Q: A lone tryptophan sits on a strand where a nanobody meets its target, an Fe2OG dioxygenase domain-containing protein from Corynebacterium.

The target is MLFDDLPRPAVRVTDGVAHLPGWLPPPRQRDLVERAREIARLVAGTPVAMHRPTVGSGQMSVWMMTLGRFWRTRPYGYVAEVDGTAVPPIPGPWQELAQAAVRAAADVDETLRPWAENFRAEVALVNYYPPGARMGMHVDADEASAAPVVSLSVGDEALFRIGGTQHRNRPWDDIALLSGDLVVFGGPKRRAYHGVPAVRAGTLPDGCGLHEGRLNVTLRQLAD

The starting nanobody is EVQLVESGGGLVQAGDSLRLSCTASGRTFSKYAMAWFRQAPGKEREFVSVIRWSSGSTDYADSVRGRFSISADSAKNTVYLQMNSLKPEDTAVYYCAVNKDADKDIGSNIFLIDHWGQGTQVTVSS

Predicted complex (target, then binder):
């Protein structure tokens, strides 16, 4: 498509939020999807399987699995094992991507520079959005570290919404995330409310590794 | 490349039966699991039933267990979903799906689905 060939420059969306369009090229998008599916198949039917989390009285429309460390709520804490099953490790190539992502984002937004040379991915969340799925406004607060969140997108276009740290209401910055886009948020926005109010079904490019939906991988540092 | 074609949908009354078919083309299916999913208006796509080509083993969502039956004709590369005692809440678009590496239960995790059909509408009036 003609518009698929137009450049989309890297930008600092607001202080602490860097958007690097198309940062992950198609072969790397396919690798991400393939590796995520391999892990999801390996852990299927186990306590660490990909699943739709329960939130309040409902169930999320997004399918999630955790790599590295798993967040347990009773008692609170990160664990390496759930009911006798080890949490799958973060693949080495994903660690390299996360470190490269923070370095690239730090060139775009100086509030991210403190982590440019020392970021360590210790938790990865793999999120699959089927067509029509969304994620409500929330804060990534389970990690003690102030290091940024690295967010990689593959598949259908998503509206990414990020606001302030005090509440989930307006004002917001809305970012269209296409397949291969990188978002890194940290600094003054590390504890900002954010979500995905919409995924535009059928917008994924050929060759991204998916035939429908959206895969998002977030990579986070657990401790400083 | 796998292609899936569903058929057999339609409008029926509560208590009626329907039989859906899904014909797969392209590759050998010796390692495939074939599944049915459905999506009602305004709702998320949900698992209905699965059958493994290699073993013939089956599983069902609780909401349809005892009413729906999945079967396969390997000679025709076709999977069937027999739907009995239909209820208005069974109204949905029914999708055929395949997981090409499925010795594992594909359950309700749609991320594991390698290919989807275009769907066939089933409408159950009261």
């Amino acid at each position: 498509m003609l518009f698929d060939d137009l450049p989309r420059p890297a930008v600092r969306v607001t202080d602490g939020v860097a958007h690097l369009p198309g940062w992950l090229p198609p072969p790397r998008q396919r690798d991400l999807v393939e590796r995520a599916r391999e892990i999801a198949r390996l852990v299927a039917g186990t306590p660490v399987a990909m699943h739709r989390p329960t939130v309040g009285s409902g169930q999320m429309s997004v399918w999630m699995m955790t790599l590295g460390r798993f967040w347990r709520t009773r008692p609170y804490g990160y664990v390496a094992e759930v009911d006798g099953t080890a949490v799958p490790p973060i693949p080495g190539p994903w660690q390299e991507l996360a470190q490269a992502a923070v370095r690239a984002a730090a060139d775009v937004d100086e509030t991210l520079r403190p982590w440019a040379e020392n970021f360590r991915a210790e938790v990865a969340l793999v999120n699959y959005y089927p067509p029509g799925a969304r994620m409500g406004m929330h804060v990534d607060a389970d990690e003690a570290s102030a290091a940024p969140v690295v967010s990689l997108s593959v598949g259908d276009e998503a509206l990414f919404r990020i606001g302030g740290t005090q509440h989930r209401n307006r004002p917001w910055d809305d970012i269209a995330l296409l397949s291969g886009d990188l978002v890194v948020f940290g600094g003054p926005k590390r504890r900002a409310y954010h979500g995905v109010p919409a995924v535009r079904a059928g917008t994924l490019p050929d060759g991204c590794g998916l035939h429908e939906g959206r895969l998002n991988v977030t990579l986070r540092q657990l401790a400083d | 490349e796998v292609q899936l074609v569903e058929s057999g949908g339609g409008l029926v009354q509560a208590g009626d039966s329907l039989r859906l078919s899904c014909t797969a083309s392209g590759r050998t299916f010796s390692k495939y699991a074939m599944a049915w999913f459905r999506q009602a208006p305004g709702k998320e796509r949900e698992f209905v039933s699965v059958i493994r080509w290699s073993s013939g083993s089956t599983d069902y969502a609780d909401s349809v267990r005892g009413r729906f039956s999945i079967s396969a004709d390997s000679a025709k590369n076709t999977v069937y979903l027999q739907m009995n005692s239909l209820k208005p809440e069974d109204t949905a678009v029914y999708y055929c799906a395949v997981n090409k590496d499925a010795d594992k239960d594909i359950g309700s995790n749609i991320f594991l689905i390698d290919h989807w059909g275009q769907g066939t509408q089933v409408t159950v009036s009261s």

How do they meet?

A: The binder's CDR3 loop lies against that tryptophan, W63, and a target helix bearing R37, A40 and R41. Numbering is sequential along each chain, not by an antibody scheme. All structures and outcomes here are computed, not measured.

Q: Round one changes the binder's N to F at position 109 and F to Y at position 111. N109 touches target M50 and W63, while F111 nestles among target A36, R37, A40, M50, Y128 and L215. Does the variant bind less or more avidly than the reference, the best design so far?

A: Far less avidly, by prediction. No reliable pose emerges. Added bulk or the buried hydroxyl may fit poorly.

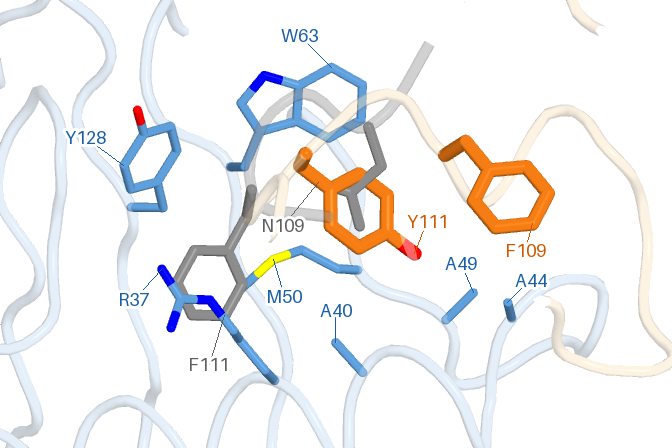
Binder F109 and Y111 appear near target M50, W63 and Y128, with old side chains gray, new ones orange and target residues blue. These views use one predicted model apiece and draw its polar contacts as dashes; the text counts only contacts that most of the models share.

Q: What do S to E at position 108 and N to L at position 109 do? S108 grazes target W63, beside N109.

A: They weaken predicted binding and leave the pose uncertain, so contacts offer no explanation.

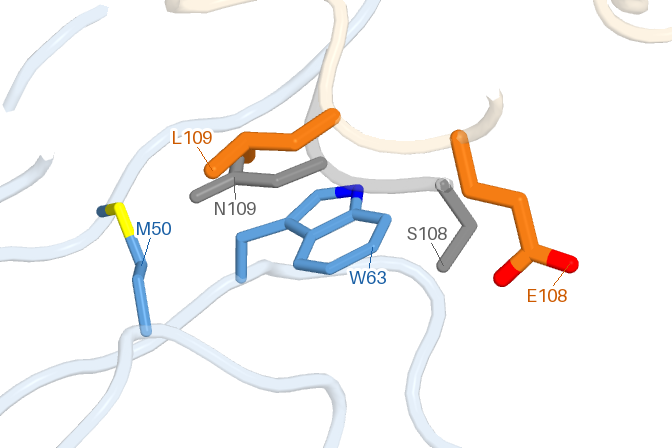
Binder E108 and L109 appear with target M50 and W63.

Q: Identify the impact of F to L at position 111, in the pocket, and D to N at position 114, where aspartate forms a salt bridge with target R41.

A: Computed binding strength drops sharply, with no dependable pose. Losing the ring, the charge or both could be responsible.

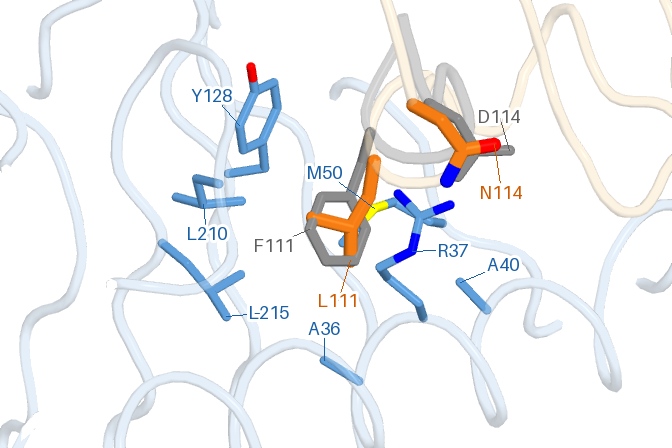
The L111 and N114 variant is shown at target R37, M50 and Y128.

Q: Rate D to E at position 101, which rests against target R41, with F to E at position 111 in the pocket.

A: Very harmful, the predictions suggest. The binder's placement is unclear, but burying a carboxylate among largely nonpolar groups is probably costly.

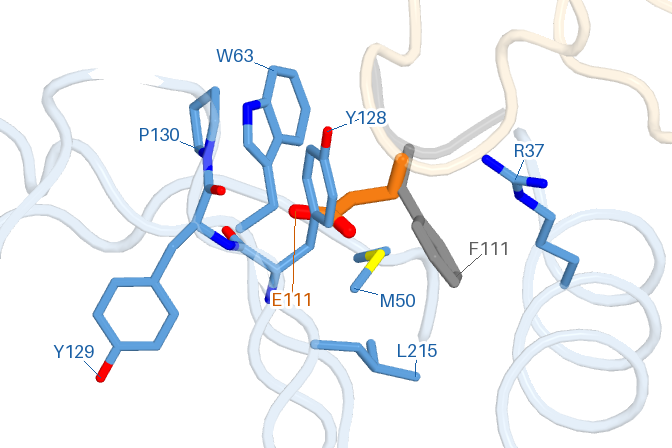
Binder E111, laid onto the earlier pose, appears with target R37, M50 and Y128.

Q: Report the expected outcome of I to Y at position 110 and F to M at position 111. I110 touches target W63, Y128 and P130, next to F111's pocket.

A: Likely much impaired relative to the reference. No convincing pose forms. Flexible methionine may replace a flat ring poorly, or tyrosine may crowd its neighbours.

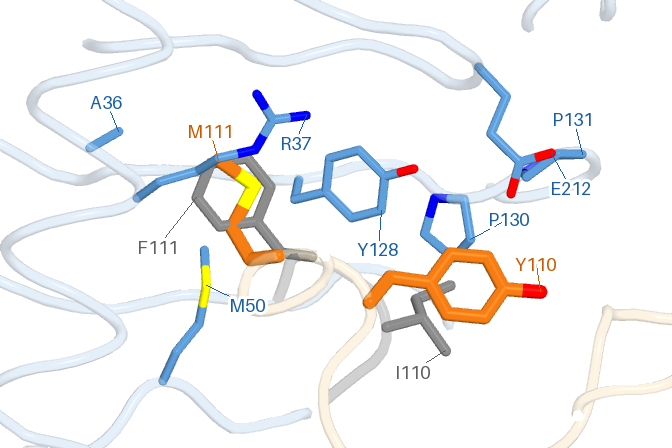
Binder Y110 and M111 appear with target M50, Y128 and P130.

Q: Good or bad for binding: S to T at position 108, at the edge of target W63, and F to Q at position 111 in the pocket?

A: Very bad, as modelled, and the pose is unresolved. A polar amide plausibly suits the pocket poorly, though threonine may contribute.

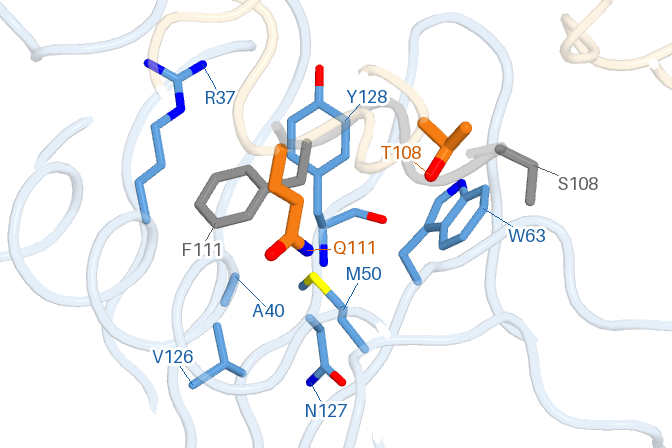
Binder T108 and Q111, laid onto the earlier pose, appear with target M50, W63 and Y128.

Q: Next come I to T at position 110 and I to F at position 113. I110 lies against target W63, Y128 and P130, and I113 makes a backbone hydrogen bond with target R37. Is binding less or more avid?

A: More avid, by prediction, and this becomes the reference. T110 only brushes target Y128 and E212, and F113 brushes R37. Binder F111 gains target L210, and framework W116 shifts its packing from target E212 to H211. Binder D101 and N109 lose R41 and M50, respectively. The loop may settle more favorably overall, but neither mutation can be credited alone.

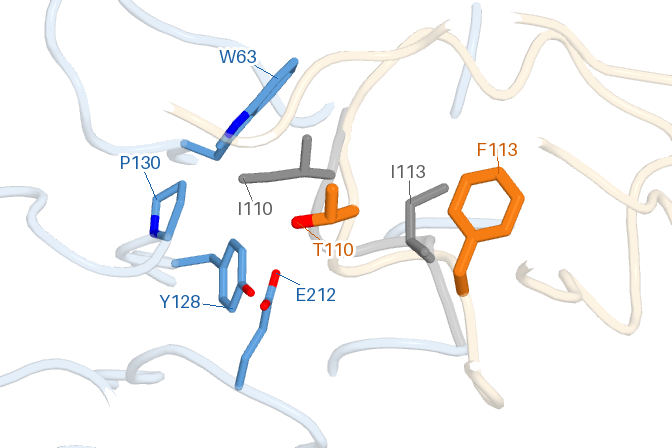
The T110 and F113 variant is shown at target W63, Y128, P130 and E212.

Q: What do K to T at position 104 and D to V at position 105 do? K104 leans on target A44, and D105 skims A44 and G45.

A: They strengthen predicted binding, and both carry forward. T104 meets target R41, and V105 sits against G45. Short, uncharged side chains may fit better where this helix gives way to a loop.

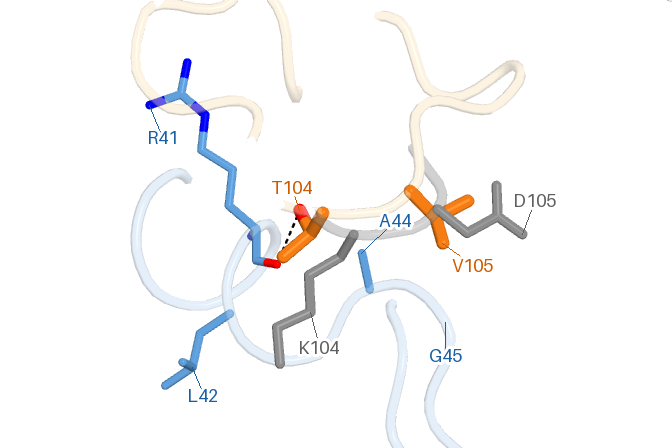
Binder T104 and V105 appear with target R41, A44 and G45.

Q: Identify the impact of S to G at position 108 and N to F at position 109. Both currently touch target W63, serine only lightly.

A: Computed binding strength decreases. F109 reaches target M50 as well as W63, and binder T110 hydrogen-bonds to E212. However, framework E44 loses its salt bridge to target R52, and binder L112 stops packing against R41. Those losses, or glycine's flexibility, may outweigh the gains.

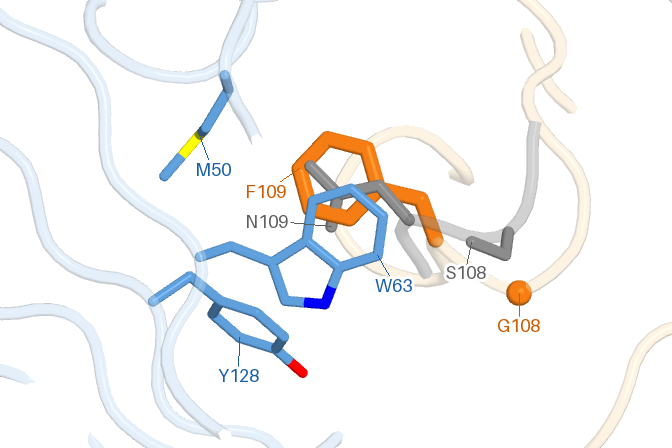
Binder G108 and F109 appear with target M50, W63 and Y128.

Q: Rate L to E at position 112 with F to Y at position 113. L112 covers target A40 and R41, while F113 grazes R37.

A: Harmful, according to the predictions. E112 keeps the packing and backbone hydrogen bond with R41 but loses A40, and Y113 still only grazes R37. Alanine's methyl group probably prefers a nonpolar partner.

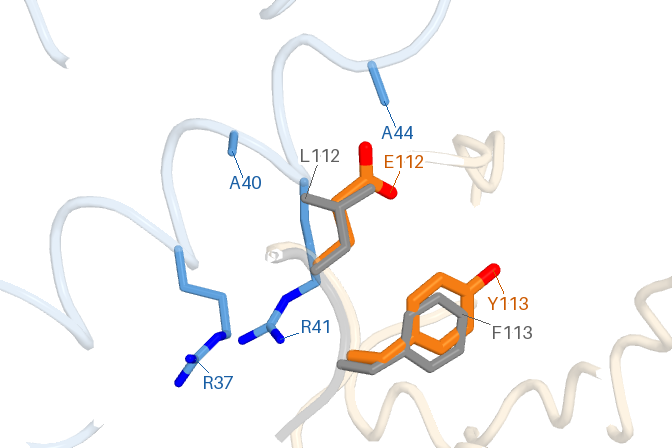
Binder E112 and Y113 appear with target R37, A40 and R41.

Q: Report the expected outcome of V to N at position 105, against target G45, and L to D at position 112, against A40 and R41.

A: Likely far weaker than the reference, with no trustworthy pose. Replacing two nonpolar contacts with polar groups may be the cost.

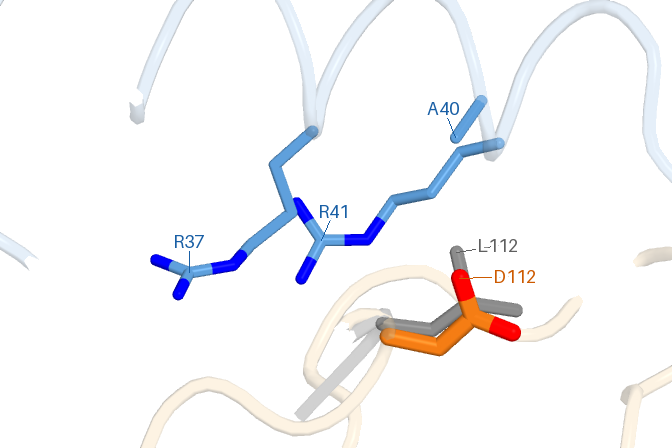
Binder D112 appears with target R37, A40 and R41.

Q: Good or bad: A to E at position 102, which has no steady target contact, and S to P at position 108, which skims target W63?

A: Good for predicted binding, and this becomes the reference. P108 packs against W63, while E102 finds no lasting partner. Proline may suit the aromatic face and stiffen the loop, though its effect is not isolated.

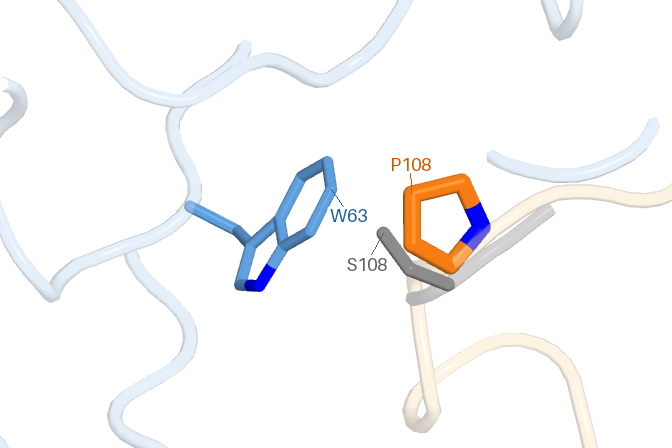
Binder P108 appears with target W63.

Q: Take T to I at position 104, against target R41, and F to L at position 111 in the pocket. Does this variant bind less or more avidly?

A: Far less avidly, as modelled. L111 keeps the backbone hydrogen bond to target R37 but packs against only M50 and Y128. Binder I104 and N99 lose their hold on R41, although T110 gains a hydrogen bond to Y128. Leucine probably underfills the pocket, and isoleucine may add to the loss.

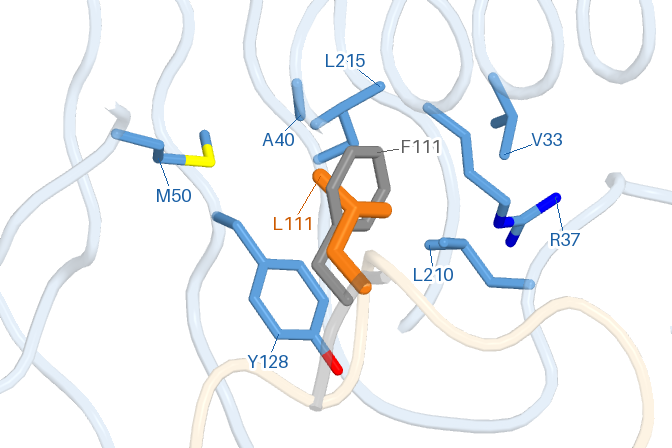
Binder L111 appears with target R37, M50, Y128 and L215.

Q: What do K to E at position 100 and L to W at position 112 do? K100 brushes target R41, and L112 rests on A40 and R41.

A: They greatly weaken predicted binding, leaving no clear pose. Tryptophan may be too large against the helix, and the charge reversal could also matter.

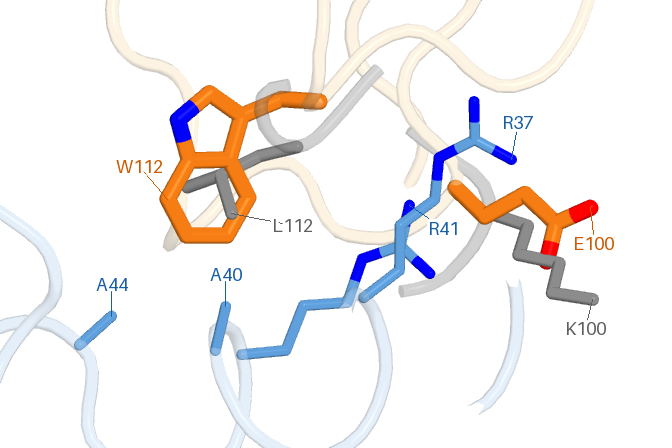
Binder E100 and W112 appear with target R37, A40 and R41.

Q: Identify the impact of T to D at position 104 and D to G at position 114. Both contact target R41, D114 through a salt bridge.

A: Computed binding strength falls steeply. D104 still touches R41, but G114 merely skims R37 and R41. The missing salt bridge is a plausible cause, and the new aspartate does not restore it.

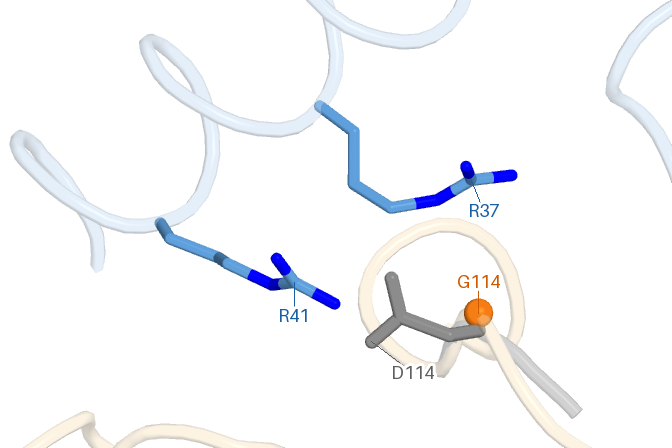
Binder G114 appears with target R37 and R41.

Q: Which design is best overall?

A: The one from round twelve, carrying E102, T104, V105, P108, T110 and F113. It is predicted to bind far better than the start, with a confidently modelled interface.

Its sequence is EVQLVESGGGLVQAGDSLRLSCTASGRTFSKYAMAWFRQAPGKEREFVSVIRWSSGSTDYADSVRGRFSISADSAKNTVYLQMNSLKPEDTAVYYCAVNKDEDTVIGPNTFLFDHWGQGTQVTVSS

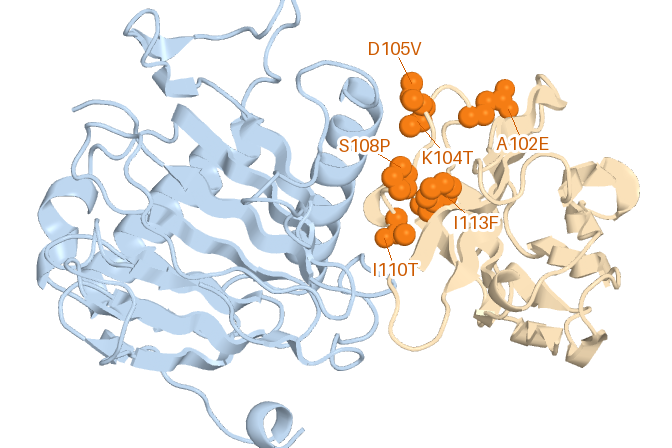
The final complex shows the target in pale blue and the binder in pale orange, with mutated side chains as orange spheres.

Q: What does this target want from a binder?

A: The predictions favor phenylalanine at binder position 111 to fill the pocket, medium-sized nonpolar leucine at 112 against target A40 and R41, and aspartate at 114 to pair with R41. Around these, they favor compact, uncharged T104 and V105, with P108 and N109 against target W63. Framework E44 and R45 add salt bridges to target R52 and E212.

They disfavor replacing F111, putting acidic or very bulky residues at 112, removing the charge at 114, and placing large nonpolar residues at 109. Because the mutations come in pairs, each single-position preference remains an inference.